# Mutational analysis of a minibinder against a transcriptional regulator

The target is a transcriptional regulator.

Target sequence: MQVPLYQAKAEFFRMLGHPARIRVLELLQHGPVPVRDLLADIEIEPSSLSQQLAVLRRAGIVVSTREGSTVKYELAGGDVAELLRSARRILTELLAGRNQLLAELQQTDISPPRGRAAASPSAGSGHRTV

Starting binder sequence: SEEEEALQELLIGFLEFFLSLLVKAGAASDSSLFESFESQAEPAFADFFDEAKDFVRRNGPPISDDELERALQRLKEVFFRFLERRRRQ

The two are predicted to dock like this:
Amino acid sequence: MQVPLYQAKAEFFRMLGHPARIRVLELLQHGPVPVRDLLADIEIEPSSLSQQLAVLRRAGIVVSTREGSTVKYELAGGDVAELLRSARRILTELLAGRNQLLAELQQTDISPPRGRAAASPSAGSGHRTV
Amino acid sequence: SEEEEALQELLIGFLEFFLSLLVKAGAASDSSLFESFESQAEPAFADFFDEAKDFVRRNGPPISDDELERALQRLKEVFFRFLERRRRQ
Repeated sequence: MQVPLYQAKAEFFRMLGHPARIRVLELLQHGPVPVRDLLADIEIEPSSLSQQLAVLRRAGIVVSTREGSTVKYELAGGDVAELLRSARRILTELLAGRNQLLAELQQTDISPPRGRAAASPSAGSGHRTV
Repeated sequence: SEEEEALQELLIGFLEFFLSLLVKAGAASDSSLFESFESQAEPAFADFFDEAKDFVRRNGPPISDDELERALQRLKEVFFRFLERRRRQ
């Protein structure tokens, strides 16, 4: 059984919305962002981004502000930000458990542990077991 | 690795599915359209759950069905809690 990953990916995402919408919301978490900066970070056509922003604005998820010839977008409110943060936390926790298990298995292969500046003995390798 | 890519794809897929439902829920701000949307969202979650489990089984890391199911149920609860708040506002 071998459905190629790119084919499985295409079928899975067929049920989903436009992936650019997720990236837009991630960029907006830090405050208002001009449309040109969203375009610079997201690699889609400007007309497609404009359509996604209009959908999000109409749905009450984002709001726009005009400053001269510049249009900026931001999240509509704290409830939207809270929702996105909660969803990300749930999925990140699932990934973190997977990554910890993978890191422990790889330590028997001399793979260096990544990014554990505050490495806890309880999360450490066999050399740090207590 | 191929497993790490699959898990990352699953994460992106969850967020995109979640957002697409939020967009549809926002577009149906009328109370009667909102109730119709809720009844349609349950099958969409069921389909998403099935696709996510199948995807992980074929391409993903050794995440148990129970762990994945719990995360998916929490995501569903987050979504409906958000809908409930917006309906009351």

All structures and effects on binding described here are computed predictions, not measurements, and may be mistaken.

## 1. E16→T, P61→I and F82→V

In the starting design, the initial reference, E16 in helix 1 packs against target I22, loop residue P61 against target R98, and F82 in helix 3 against target D79, V80 and L83. Together the mutations are predicted to be tolerated, with little net change, and the reference stands. T16 and I61 only graze the target and V82 loses target V80, but a new salt bridge from binder R81 to target E82 may compensate.

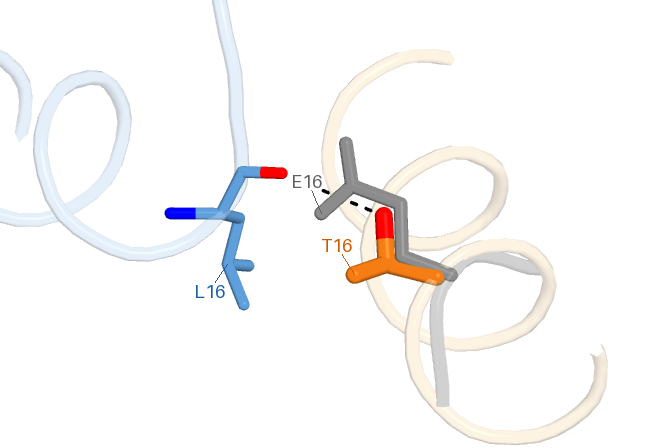
E16→T near target L16, with the old binder overlaid on the new pose; old side chains are gray, new ones orange and target residues blue. Only one of the repeated predictions is pictured each time, with dashes for its possible hydrogen bonds; the text goes by what most predictions agree on, which may be fewer bonds.

## 2. R74→V

R74, in helix 3, lies against target I90 and forms a salt bridge with target E93. Its replacement is predicted to be severely damaging and is dropped. No reliable pose emerges, probably because valine has neither the reach nor the charge for these contacts.

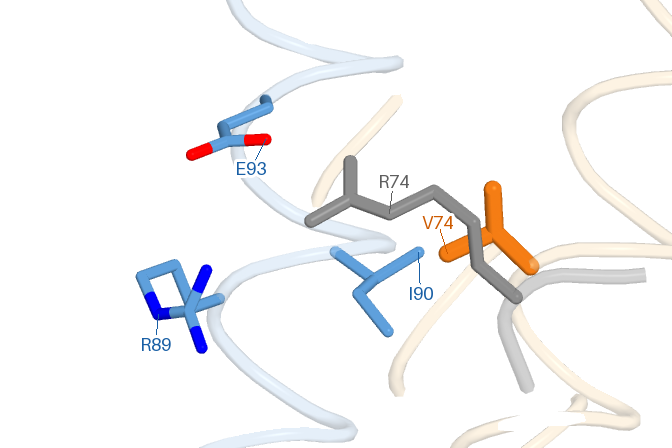
R74→V overlaid on the earlier pose, with target R89, I90 and E93.

## 3. L15→Q and F82→V

L15, in helix 1, contacts target I22, while F82 covers target D79, V80 and L83. This pair is predicted to be advantageous and becomes the reference. Q15 retains target I22 and adds L84, whereas V82 keeps only target D79. Glutamine may suit the site by combining packing with a polar tip, although neither mutation is isolated.

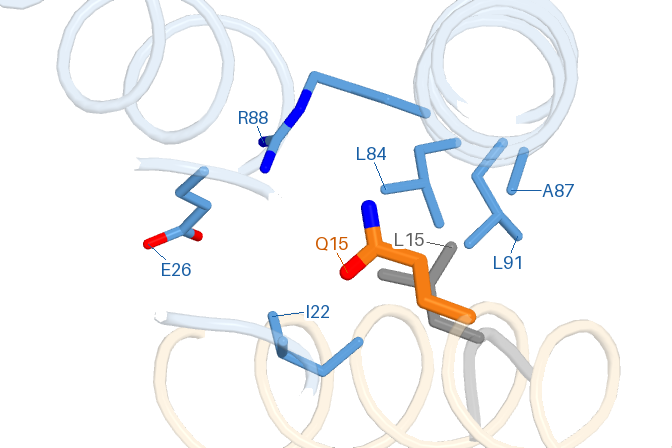
L15→Q among target I22, E26, L84, A87, R88 and L91.

## 4. L22→I and I63→Q

L22 in helix 1 rests on target L83, and loop residue I63 on target L94 and L95. The candidate is set aside, as the changes are predicted to be damaging. Both new side chains make only marginal contact, and the binder shifts. Altered branching at 22 or polarity at 63 could loosen the fit against these leucines.

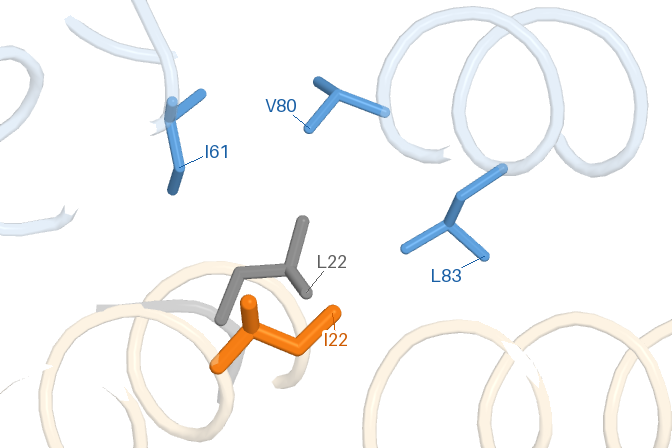
L22→I beside target I61, V80 and L83.

## 5. L7→R

L7, early in helix 1, packs against target L95. Arginine here is predicted to be damaging and is not kept. The complex cannot be modelled with confidence, plausibly because a charge now faces a hydrophobic surface.

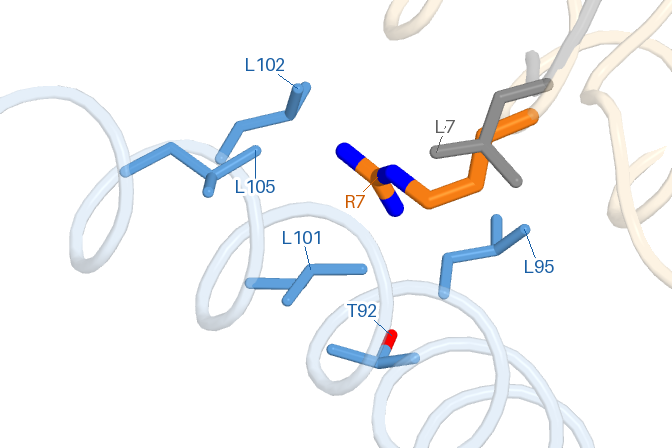
L7→R with target T92, L95, L101, L102 and L105.

## 6. Q8→E, E16→I and R58→E

In helix 1, Q8 brushes target L105, while E16 contacts target L16, H18 and I22 and pairs with target R21. R58, in helix 2, has no stable target partner. The combination is predicted to be damaging, so the reference remains. In a shifted pose, E8 pairs with target R88 but approaches the like-charged target E26, and I16 loses the bridge to target R21. These costs may outweigh the new salt bridge.

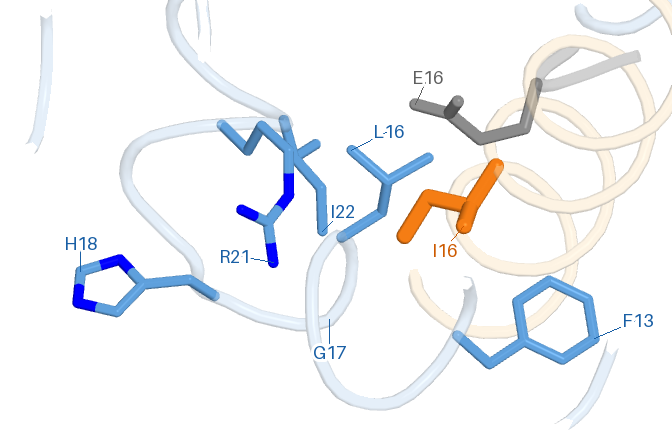
E16→I with target F13, L16, G17, H18, R21 and I22.

## 7. Q8→F and R86→H

Q8 lies lightly against target L105. R86, in helix 3, forms a salt bridge with target D79 and a hydrogen bond to the backbone of target A59. Changing both is predicted to be highly damaging, and neither change is retained. The pose is uncertain. Shorter and mostly neutral, histidine probably cannot replace arginine's interactions, though F8 may also contribute.

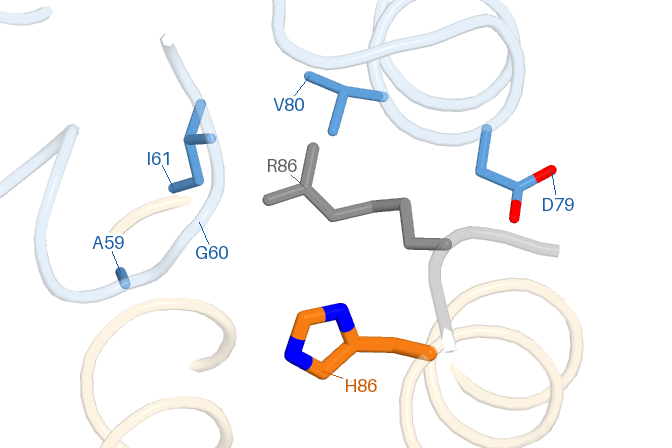
R86→H near target A59, G60, I61, D79 and V80.

## 8. E2→P, L11→V and V23→I

Within helix 1, E2 makes no lasting target contact, L11 packs against target R88 and L91, and V23 against target V55 and A59. A new reference results, as the set is predicted to be advantageous. P2 stays free, V11 keeps both partners and I23 extends to target R21. Binder L7 and L75 gain target L91, and binder Q8 hydrogen-bonds to target R88, although binder E16 loses its salt bridge. A smaller residue at 11 may let its neighbours settle closer, but the credit cannot be divided.

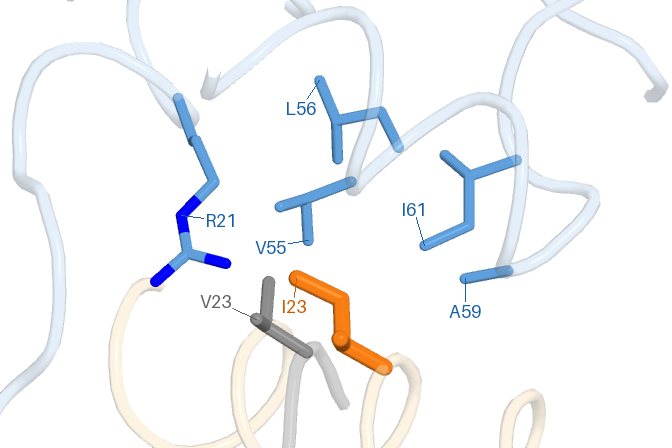
V23→I with target R21, V55, L56, A59 and I61.

## 9. E3→R, E67→N and L75→Y

E3 in helix 1 skims target L95. In helix 3, E67 skims target L94 and L75 packs against target A87, I90 and L91. The mutations are predicted to be strongly damaging and are discarded. No dependable pose is found. A bulky, hydroxyl-bearing ring in the nonpolar site of L75 is a plausible cause, though untested alone.

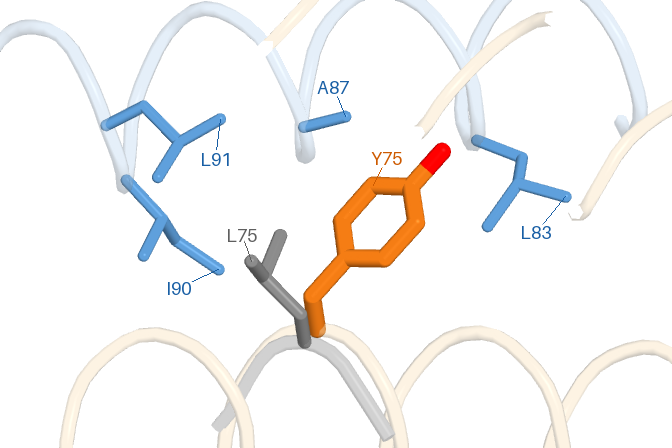
L75→Y overlaid on the earlier pose, with target L83, A87, I90 and L91.

## 10. E3→W, L7→Y and R74→D

E3 is peripheral, L7 contacts target L91 and L95, and R74 engages target I90 and E93. This trio, predicted to be severely damaging, leaves the reference in place. The binder's position is unresolved. Aspartate would likely repel target E93, and the two aromatic rings may crowd the target's leucines.

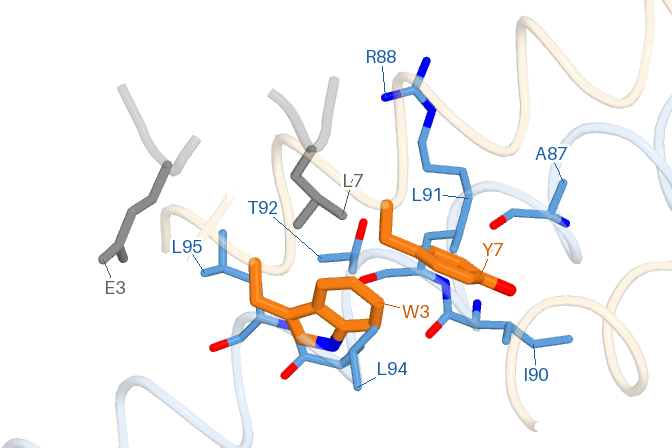
L7→Y and E3→W overlaid on the earlier pose, with target A87, R88 and I90–L95 apart from E93.

## 11. E67→Q

E67 has only a glancing contact with target L94. Removing its charge is predicted to be tolerated, without clear benefit, and the reference is unchanged. Q67 makes the same faint contact, suggesting that the charge matters little.

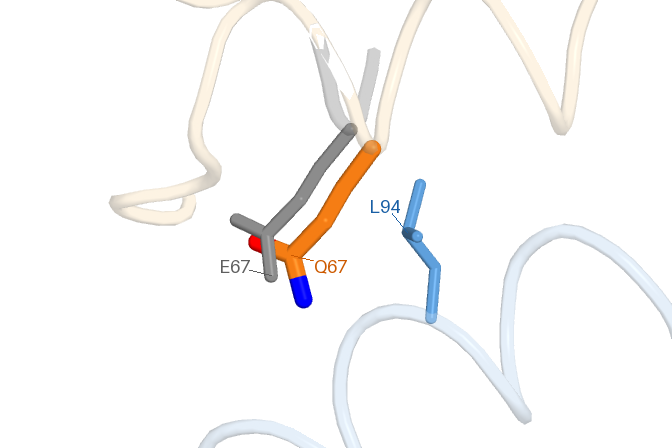
E67→Q beside target L94.

## 12. V11→E and F48→I

V11 lies against target R88 and L91, and F48 in helix 2 against target F12 and L16. The pair is predicted to be damaging and is not adopted. E11 loses target L91 without forming a salt bridge, I48 loses target L16, and the pose shifts, breaking the hydrogen bond from binder Q8. Reduced hydrophobic coverage at either site could be responsible.

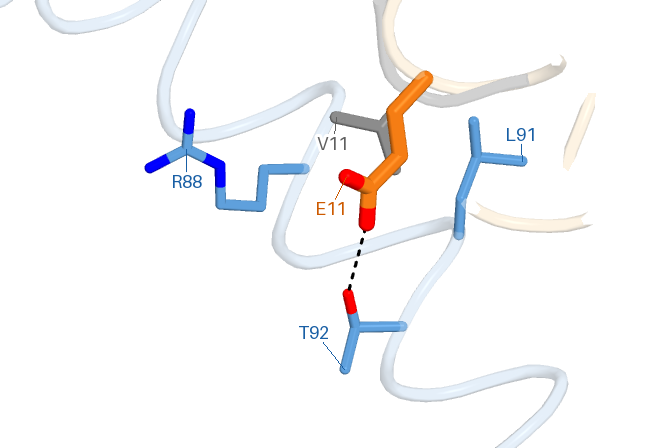
V11→E with target R88, L91 and T92.

## 13. F48→Y

The ring of F48 contacts target F12 and L16. Tyrosine is predicted to be tolerated, essentially matching the reference, which is kept. Y48 preserves both contacts, so the site apparently has room for a hydroxyl.

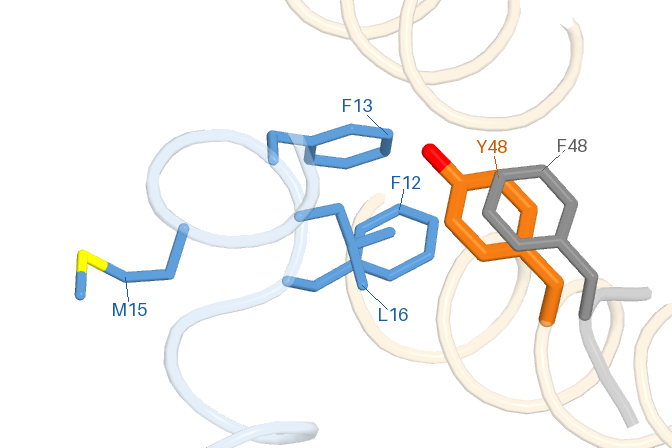
F48→Y with target F12, F13, M15 and L16.

## 14. E3→V and Q15→E

E3 grazes target L95, while Q15 packs against target I22 and L84 and hydrogen-bonds to the latter's backbone. These substitutions are predicted to be damaging and go no further. V3 has no steady partner. E15 gains a salt bridge with target R88 but loses the backbone bond and target I22, while binder Q8 loses its bond to target R88. Glutamate's inability to donate a hydrogen bond may explain the poor exchange.

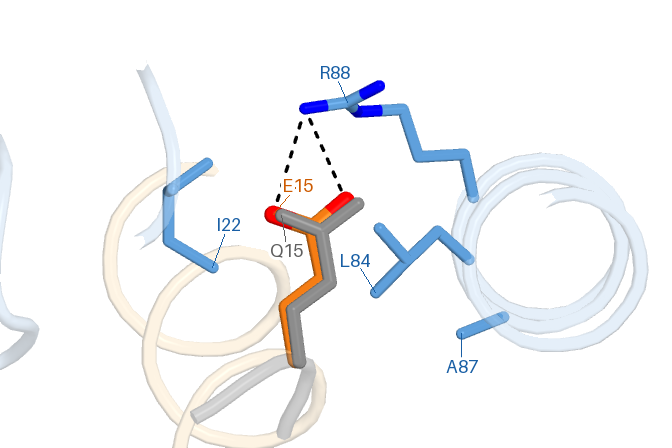
Q15→E with target I22, L84, A87 and R88.

## 15. F17→W

F17, in helix 1, is only just in contact with target L16. The larger ring is predicted to be very damaging and is rejected. No trustworthy pose remains. So slight a contact does not explain this; tryptophan might disturb the binder's own packing.

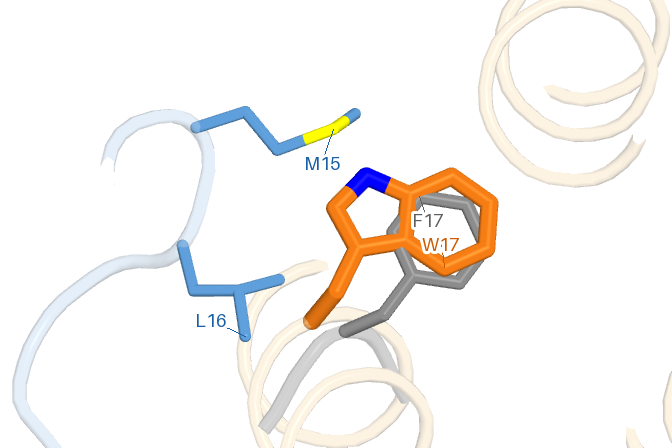
F17→W overlaid on the earlier pose, with target M15 and L16.

## 16. S20→D, E67→Q and V78→A

S20 in helix 1 has no steady target partner. In helix 3, E67 brushes target L94, and V78 brushes target L83, S86 and I90. The three are predicted to be advantageous and enter the reference together. D20 lightly touches target L16, A78 grazes only target L83, and binder L22 moves from target L83 to V80. Since E67→Q alone was neutral, the gain probably involves the other two, but the contacts offer no clear reason.

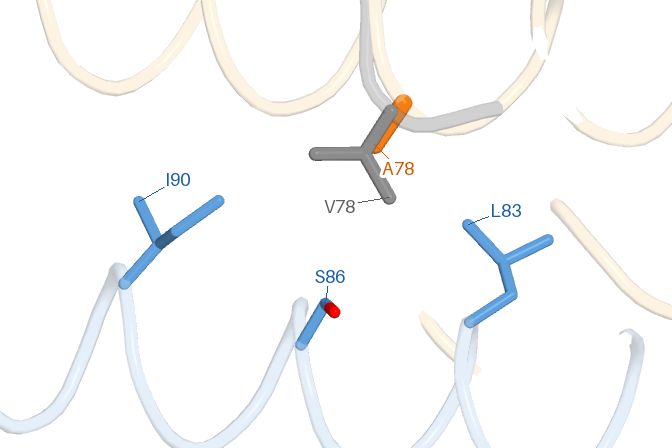
V78→A with target L83, S86 and I90.

## 17. G26→A

G26, in helix 1, scarcely reaches target A59. Adding a methyl group is predicted to be advantageous, and the candidate becomes the reference. A26 packs against target A59, and binder Q15 regains target I22. Alanine probably fills a small gap and may also stabilise the helix.

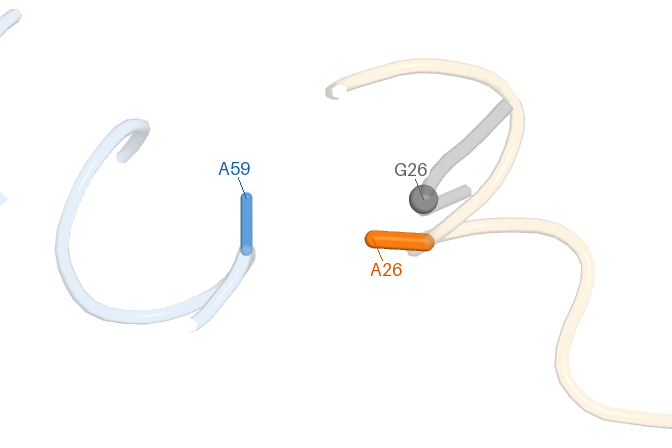
G26→A beside target A59.

## 18. I63→V

Loop residue I63 rests against target L94. Shortening it is predicted to be tolerated, with no appreciable difference, so isoleucine stays. V63 keeps the contact, suggesting that either branched hydrophobic residue suffices.

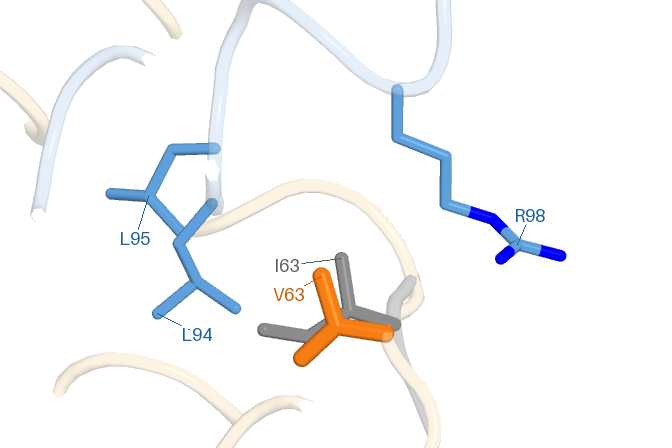
I63→V with target L94, L95 and R98.

## 19. F14→M, R74→M and L75→F

F14 in helix 1 packs against target L91. R74 contacts target I90 and pairs with E93, despite the nearby positive charge of target R89, and L75 covers target A87, I90 and L91. The combination is predicted to be severely damaging and is not carried forward. M14 keeps its contact, but M74 loses the salt bridge and F75 trades target L91 for S86. As in candidate 2, the missing charge may matter, perhaps compounded by the bulkier ring at 75.

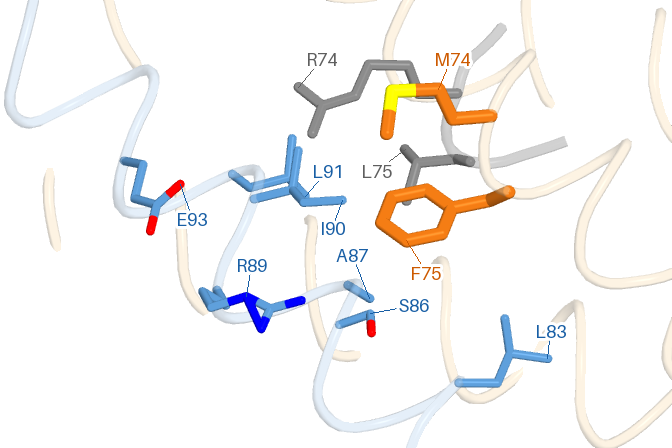
L75→F and R74→M with target L83, S86, A87, R89, I90, L91 and E93.

## The final design and what the target favours

Candidate 17 is the best overall, with a confidently modelled interface and a large predicted advantage over the start. It carries E2→P, L11→V, L15→Q, S20→D, V23→I, G26→A, E67→Q, V78→A and F82→V.

Final sequence: SPEEEALQELVIGFQEFFLDLLIKAAAASDSSLFESFESQAEPAFADFFDEAKDFVRRNGPPISDDQLERALQRLKEAFFRVLERRRRQ

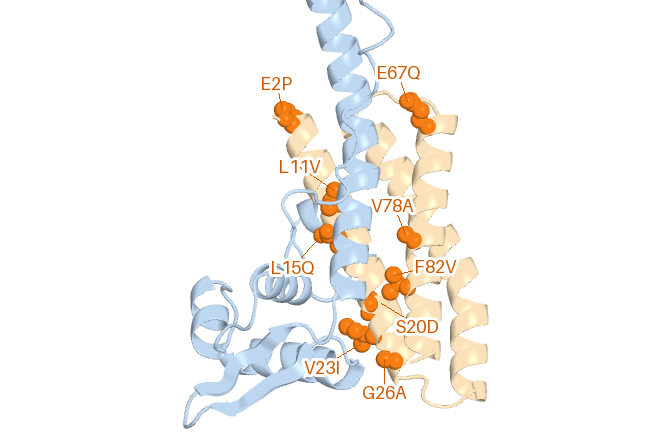
The final complex, with the target pale blue, the binder pale orange and side chains differing from the start as orange spheres.

The predictions favour hydrophobic coverage of the target helix spanning L83 to L95, supplied by binder L7, V11, F14, F18, I63 and L75. Binder L19, I23 and A26 cover a second patch around target L25, V55 and A59, where alanine is preferred to glycine at 26. Binder position 48 accepts phenylalanine or tyrosine against target L16.

Among the binder's polar residues, the models favour arginine at 74 for target E93 and, less certainly, arginine at 86 for target D79 and glutamine at 8 and 15 for target R88 and the L84 backbone. They argue against arginine at 7, valine at 74 and tryptophan at 17. On the weaker evidence of combined mutations, they also disfavour aromatic rings at 75 and glutamate at 8, 11 or 15, even where it adds a salt bridge.